# Tuning a helical minibinder against a flavodoxin domain

The target is a flavodoxin domain-containing protein from Eubacteriales. Its binding site combines a helical surface, rich in methionine and edged with lysines, with several neighboring loops.

Target sequence: MEKTLVIYKSNTGFAEKYAKWLSEELNCDLLNYENRNTINWSDYEAVIYGGGIYAGSINGIDWLKSKLPELKNKKVVVYATGAMPADAPETKEAMEKNFTEAEAAQVKSFFLHSGLCYEKMAFKHKLMMKMFCKMLKTKNPQTYQILRLSFDHTSKEALKPLLAYINGNEQRG

Starting binder: SEEEFEEFSKEAVDIIKDISPFILYIIRKLAAKNGDEDGEEIEKKAEKMNKEIKKEMMKKIKKLIKEEKKQ

Co-folded model of the target and the binder:
């Protein structure tokens, strides 16, 4: 196996979709967050953790942070998937809030534009999202138009900076 | 039931938290296109909208739970 591990925590499939693309491109091991306790860290030189971002918090990130002492001699990458445009100031702010300065010195993070998939939402979440969208229709029609239907803005192009970093070509820092 | 209400209410609050930056982003983008609104007024408008949506969602959750009991 390649010396890279990709771990993902995905509720509606977008973080998983990016993880599968990464594993194909890097020819590396791929692991669902549910199996995180089976990892032997000595097998890997690089670790990529991916999760959806909800209310500013990357899913499962506290677990990854708890493992950082074991990872200090390795490349550690985090990606977050979210429906907001990647270039929005609010996206940058949310990403920065997930890490202390010390953690940001050890972890290279990326935001990967994704979308909404109502079809894969858990029942409770889907019901509340649809209720929320009905209220947006009159109060904020432009946001309603964006959120009313499932959409998928994932792209392999979004992975290029992450792949460049893993391969050692970019991002001095 | 009260457990069901709490579960749906928590989910609604989490969705409002998750989407609030989206709403603010859109309002700011429209204001920047027009060149007129100040940032404090934009934030107050977004906050008021979020409070109104939360209130209406809680009311609808209560109604939804009542309808399930009738079936």
């Amino acid at each position: 196996m390649e010396k890279t591990l990709v771990i993902y925590k995905s509720n509606t499939g977008f973080a998983e979709k990016y993880a599968k693309w990464l594993s194909e491109e890097l020819n590396c091991d791929l692991l669902n967050y549910e199996n995180r306790n089976t990892i032997n860290w000595s097998d890997y030189e690089a670790v990529i953790y991916g999760g959806g971002i909800y209310a500013g918090s990357i899913n499962g990130i506290d677990w990854l942070k708890s493992k950082l002492p074991e990872l200090k001699n390795k490349k550690v990458v985090v990606y977050a998937t979210g429906a907001m445009p990647a270039d929005a100031p609010e996206t940058k702010e949310a990403m920065e809030k997930n890490f202390t300065e010390a953690e940001a010195a050890q972890v290279k993070s990326f935001f990967l534009h994704s979308g909404l998939c109502y079809e894969k939402m858990a029942f409770k979440h889907k019901l509340m999202m649809k209720m929320f969208c009905k209220m947006l229709k009159t109060k904020n029609p432009q946001t309603y138009q964006i959120l009313r239907l499932s959409f998928d803005h994932t792209s392999k192009e979004a992975l290029k900076p992450l792949l460049a970093y893993i391969n050692g070509n970019e991002q001095r820092g | 039931s009260e457990e069901e209400f709490e579960e749906f209410s928590k989910e609604a609050v989490d969705i409002i938290k998750d989407i609030s930056p989206f709403i603010l982003y859109i309002i700011r983008k429209l204001a920047a296109k027009n060149g007129d609104e100040d940032g404090e007024e934009i934030e107050k408008k977004a906050e008021k909208m979020n409070k109104e949506i939360k209130k209406e969602m809680m009311k609808k959750i209560k109604k939804l739970i009542k309808e399930e009991k009738k079936q």

The 71-residue binder lays its first helix across the site, from target Lys124 to target Glu90, while its second helix covers target Met131 and Met135. All structures and binding effects here, however plausible, are computed rather than measured. Each variant changes the binder and is compared with the template, the best design so far.

1. Ile15Asn replaces a first-helix residue that packs against target His125, Met128, Met129 and Phe132. The result is a large predicted loss. Asn15 makes no steady contact and the binder shifts, probably because a polar amide is a poor match for this greasy patch.

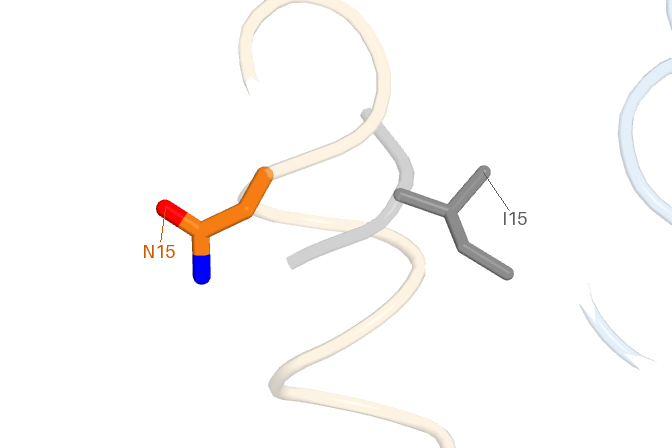
Ile15Asn, with the old binder overlaid on the new pose and the old side chain gray and the new orange; target residues, blue in the close-ups, are too distant to appear here. The close-ups each come from a single predicted structure, whose polar contacts are dashed; the text goes by what most predictions agree on, which may be fewer bonds.

2. Pro21Gln alters a first-helix contact with target Met84 and Glu90. The predicted effect is negative. Gln21 keeps only Glu90, suggesting that the compact proline ring sits better against the methionine.

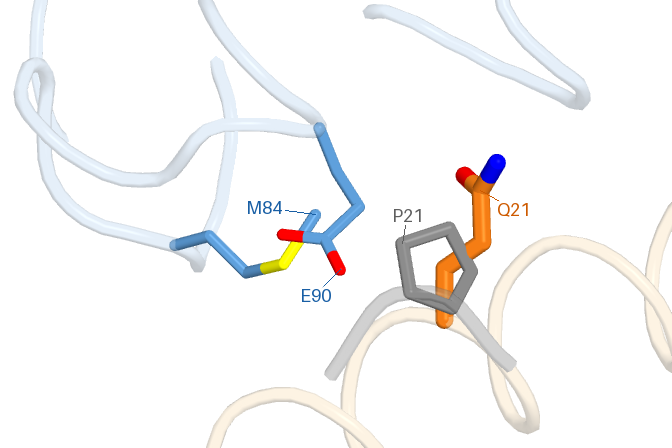
Pro21Gln beside target Met84 and Glu90.

3. In Glu7Asp/Ala12Phe/Glu52Lys/Glu56Asp, the original Glu7 touches target Lys124, Ala12 grazes target Met128, and the second helix's Glu52 and Glu56 form salt bridges with target Lys139. The combination is expected to reduce affinity sharply, and no reliable binding mode emerges. Charge reversal near Lys139 or crowding by Phe12 could contribute.

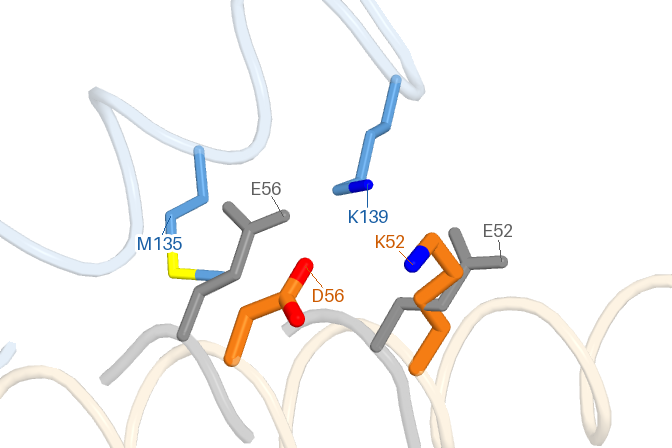
Glu56Asp and Glu52Lys with target Met135 and Lys139.

4. Arg28Tyr changes the first-helix residue that forms a salt bridge with target Glu90. A large predicted loss follows, leaving the binder's placement uncertain. Tyrosine has no positive charge, so the ion pair may be an important anchor.

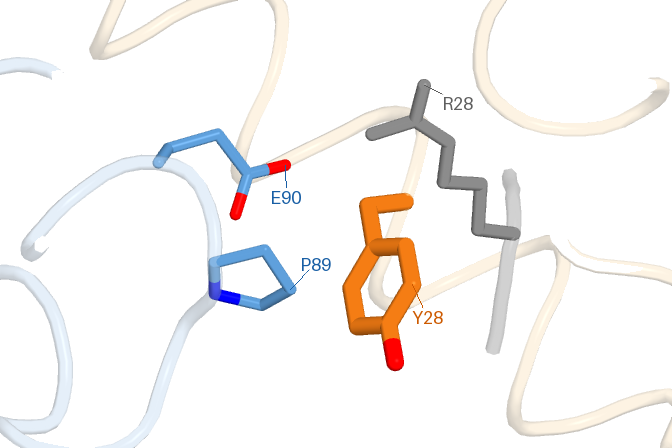
Arg28Tyr near target Pro89 and Glu90.

5. Ile15Leu/Glu56Lys changes the residue on the target's Met128 and Phe132 patch, along with one that contacts target Met135 and Lys139. The predicted effect is strongly negative, with no dependable complex. Leucine's different branching may fit poorly, or Lys56 may repel Lys139.

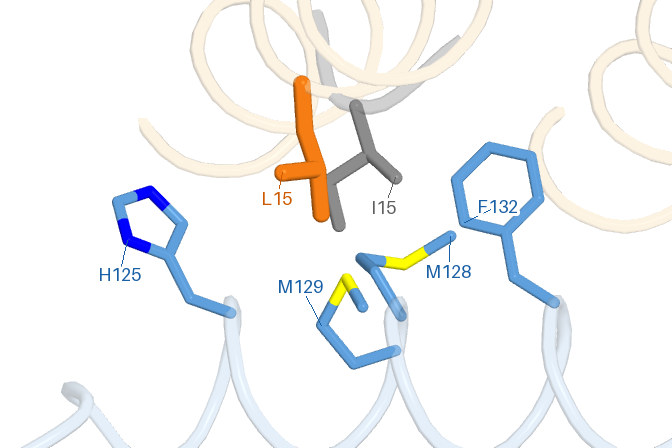
Ile15Leu with target His125, Met128, Met129 and Phe132.

6. Glu7Arg/Phe8Met/Asp14Leu/Ile23Phe runs along the first helix. Glu7 and Phe8 touch target Lys124, Phe8 also covers target Leu127 and Met128, Asp14 grazes target Ala55, and Ile23 meets target Leu136. This variant is expected to reduce affinity greatly and cannot be placed with confidence. Repulsion at Arg7 and excess bulk at Phe23 are possible causes.

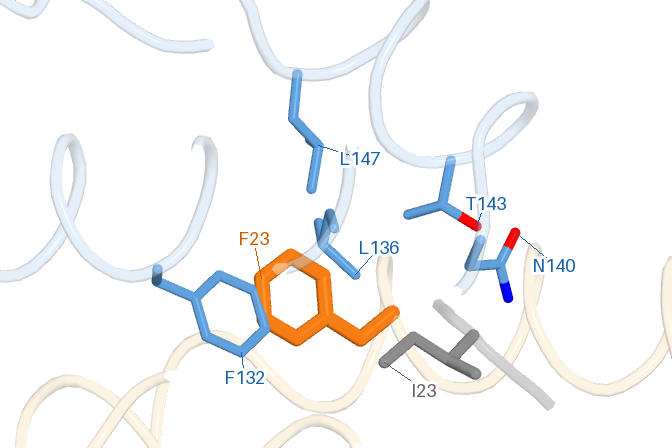
Ile23Phe, overlaid on the earlier design's pose, among target Phe132, Leu136, Asn140, Thr143 and Leu147.

7. Glu11Lys reverses the charge of a residue that packs against target Lys124, His125 and Met128 and hydrogen-bonds to the histidine. This gives a predicted loss. Lys11 still touches His125 and Met128, but the hydrogen bond and the Lys124 contact disappear, consistent with a basic patch preferring an acidic partner.

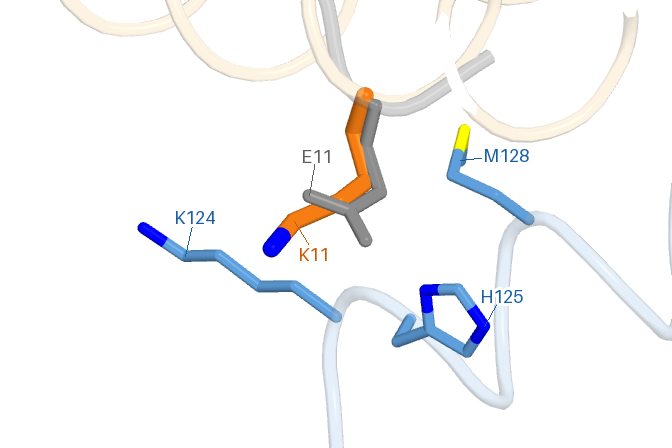
Glu11Lys facing target Lys124, His125 and Met128.

8. Glu7Phe/Phe22Ala/Tyr25Lys/Lys60Trp spans both helices. Glu7 meets target Lys124, and Lys60 meets target Met131 and Met135. Phe22 nestles among target Ala83, Met84, Ile146 and Leu147, while Tyr25 rests on target Met84, Pro85 and Ala88. The predicted loss is large, and no convincing pose remains. Removing both rings around Met84 may be costly, though neither substitution is isolated.

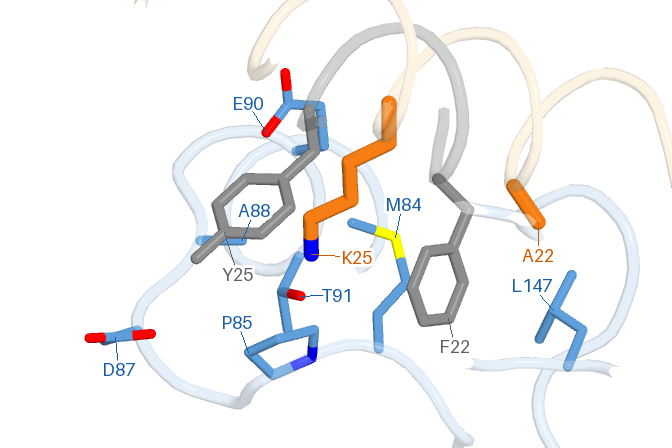
Phe22Ala and Tyr25Lys, overlaid on the earlier design's pose, with target Met84, Pro85, Ala88 and Leu147 among the neighbors.

9. Glu11Arg/Asp18Pro/Glu56Arg/Ile61Met changes the partners of target His125 (Glu11), Tyr54 and Ala55 (Asp18), Lys139 (Glu56), and Met128 and Met131 (Ile61). Here the predicted effect is strongly negative, without a trustworthy complex. The arginines would face target lysines, and proline could disrupt the first helix.

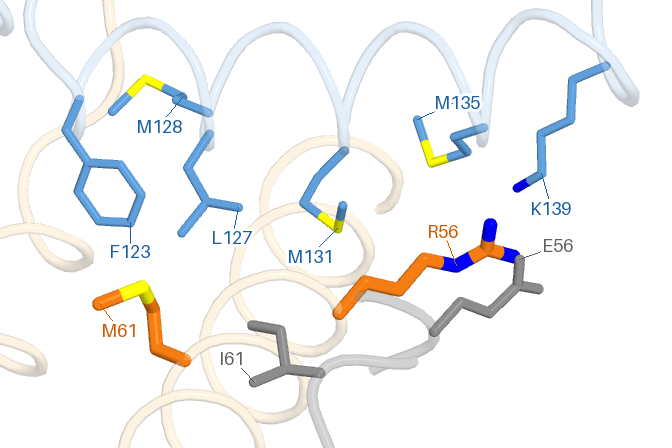
Glu56Arg and Ile61Met near target Met128, Met131, Met135 and Lys139.

10. Ala12Ile/Phe22Met enlarges a residue that grazes target Met128 and replaces the ring between target Met84 and Leu147. Predicted affinity is essentially unchanged, and the template stays. Ile12 packs on Met128, while Met22 trades target Ala83 and Ile146 for Leu116 and Met129. The pocket may accept different hydrophobic shapes, or the substitutions may offset each other.

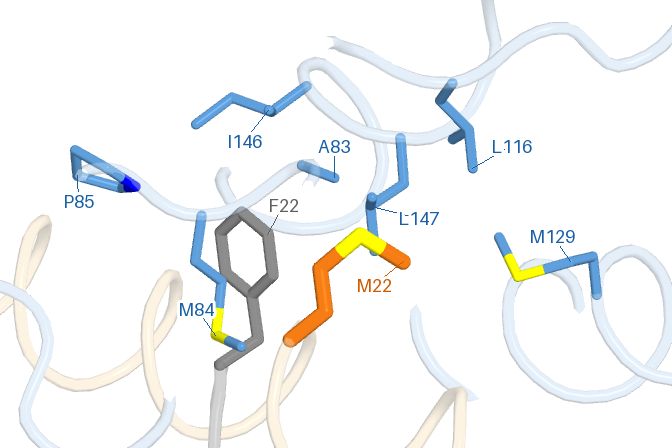
Phe22Met among target Ala83, Met84, Leu116, Met129, Ile146 and Leu147.

11. Glu43Arg reverses a second-helix charge that has no steady target contact. It brings a predicted gain and becomes the template. Arg43 makes no steady contact either, so direct interactions do not explain the result. Longer-range attraction to the target's acidic residues is one possibility.

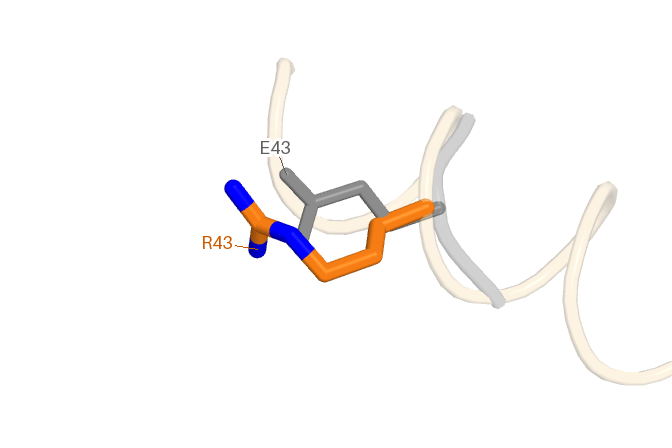
Glu43Arg, with no target residue near enough to draw.

12. Tyr25Phe removes the hydroxyl from a ring that now touches target Met84, Pro85, Ala88 and Glu90. The substitution is expected to reduce affinity. Phe25 loses Glu90 while keeping the others, which suggests that a polar tip suits this edge of the site.

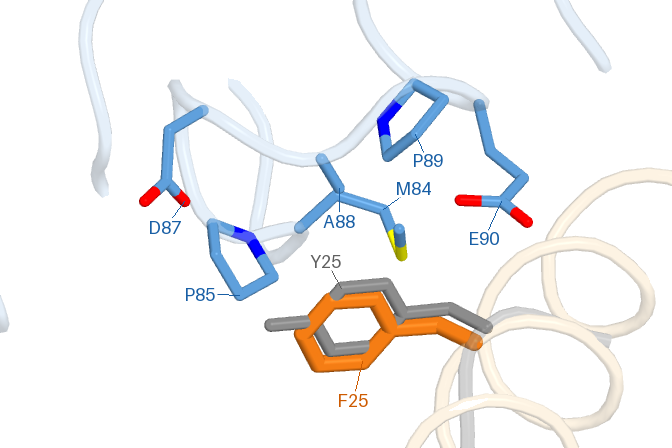
Tyr25Phe against target Met84, Pro85, Ala88 and Glu90.

13. In Asp18His/Leu30Gln, the original Asp18 contacts target Tyr54 and hydrogen-bonds to the backbone of target Ala55, while Leu30 packs on target Gln142. The predicted effect is negative. His18 preserves those interactions, but Gln30 only brushes Gln142. Either the thinner packing or the missing negative charge could be responsible.

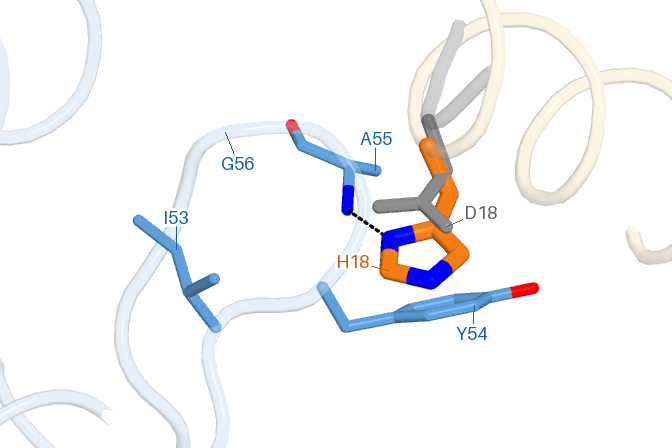
Asp18His beside target Ile53, Tyr54, Ala55 and Gly56.

14. Ile26Thr/Ile53Leu changes a residue on each helix. Ile26 only skims target Asn140, Gln142, Thr143 and Ile146, while Ile53 packs on target Phe132, Met135 and Lys139. The pair is expected to enhance affinity and is carried forward alongside Arg43. Thr26 hydrogen-bonds to Asn140 and Thr143, and Leu53 trades Lys139 for target Leu136, although binder Glu52 loses its salt bridge. Both new side chains seem better matched to their surroundings, and either could supply the benefit.

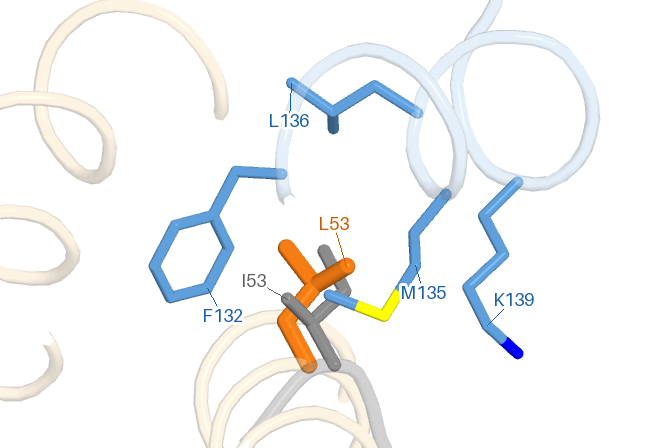
Ile53Leu with target Phe132, Met135, Leu136 and Lys139.

15. In Phe8Leu/Asp14Leu/Ile15Val/Met57Gly, Phe8 starts on target Lys124 and Met128, Asp14 on target Ala55, Ile15 on the patch around target Met129, and Met57 on target Met128, Met131, Phe132 and Met135. Together they yield a predicted gain and become the template. Val15 keeps isoleucine's partners, Leu8 keeps only Lys124, and Leu14 and Gly57 barely reach the target. Meanwhile, binder Ala12 and Ile19 gain packing on target Met128 and Met129, respectively, and binder Asp18 hydrogen-bonds to target His125. Smaller side chains may let the first helix settle more snugly, but no single substitution can be credited.

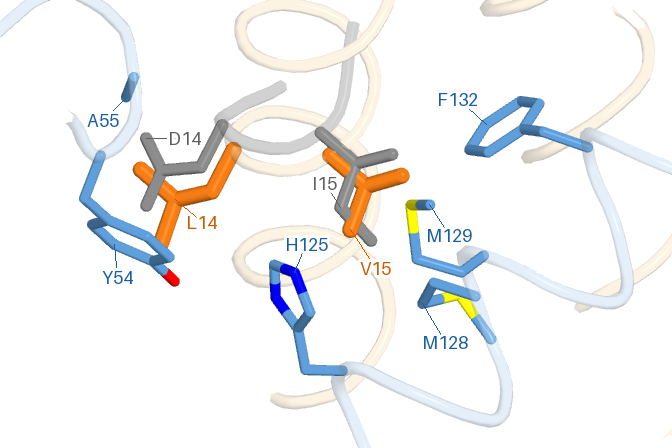
Ile15Val and Asp14Leu with target Tyr54, Ala55, His125, Met128, Met129 and Phe132.

The best design overall is variant 15, Phe8Leu/Asp14Leu/Ile15Val/Ile26Thr/Glu43Arg/Ile53Leu/Met57Gly, a large predicted gain over the start. Its interface is modelled with confidence, and Arg43 now forms a salt bridge with target Glu93.

Final binder: SEEEFEELSKEAVLVIKDISPFILYTIRKLAAKNGDEDGEEIRKKAEKMNKELKKEGMKKIKKLIKEEKKQ

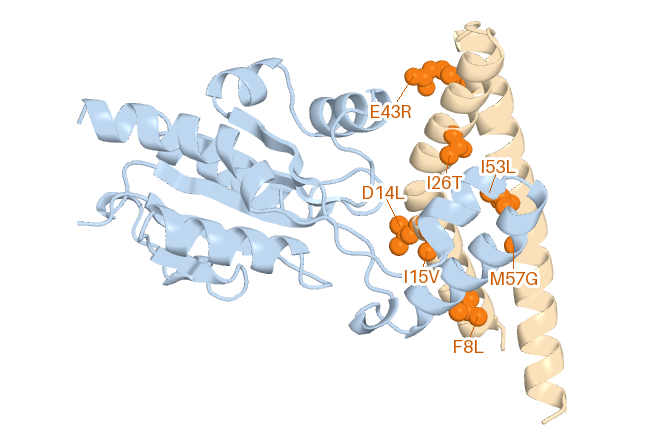
The final complex, with the target pale blue, the binder pale orange and the substituted side chains as orange spheres.

The predictions favor a binder that covers the target's Met128, Met129, Phe132 and Leu136 with aliphatic side chains: beta-branched valine or isoleucine at binder position 15, supported by Ile19, Ile23 and Leu53. Around target Met84, they favor Pro21, Tyr25 and a sizeable hydrophobic residue at position 22.

At the polar margins, the favored binder residues are Glu11 by target Lys124 and His125, Asp18 by target Ala55, Thr26 by target Asn140 and Thr143, and arginines at 28 and 43 toward target Glu90 and Glu93. The predictions argue against a polar residue at 15, positive charges facing the target's lysines, and giving up either the Tyr25 hydroxyl or the Arg28 salt bridge.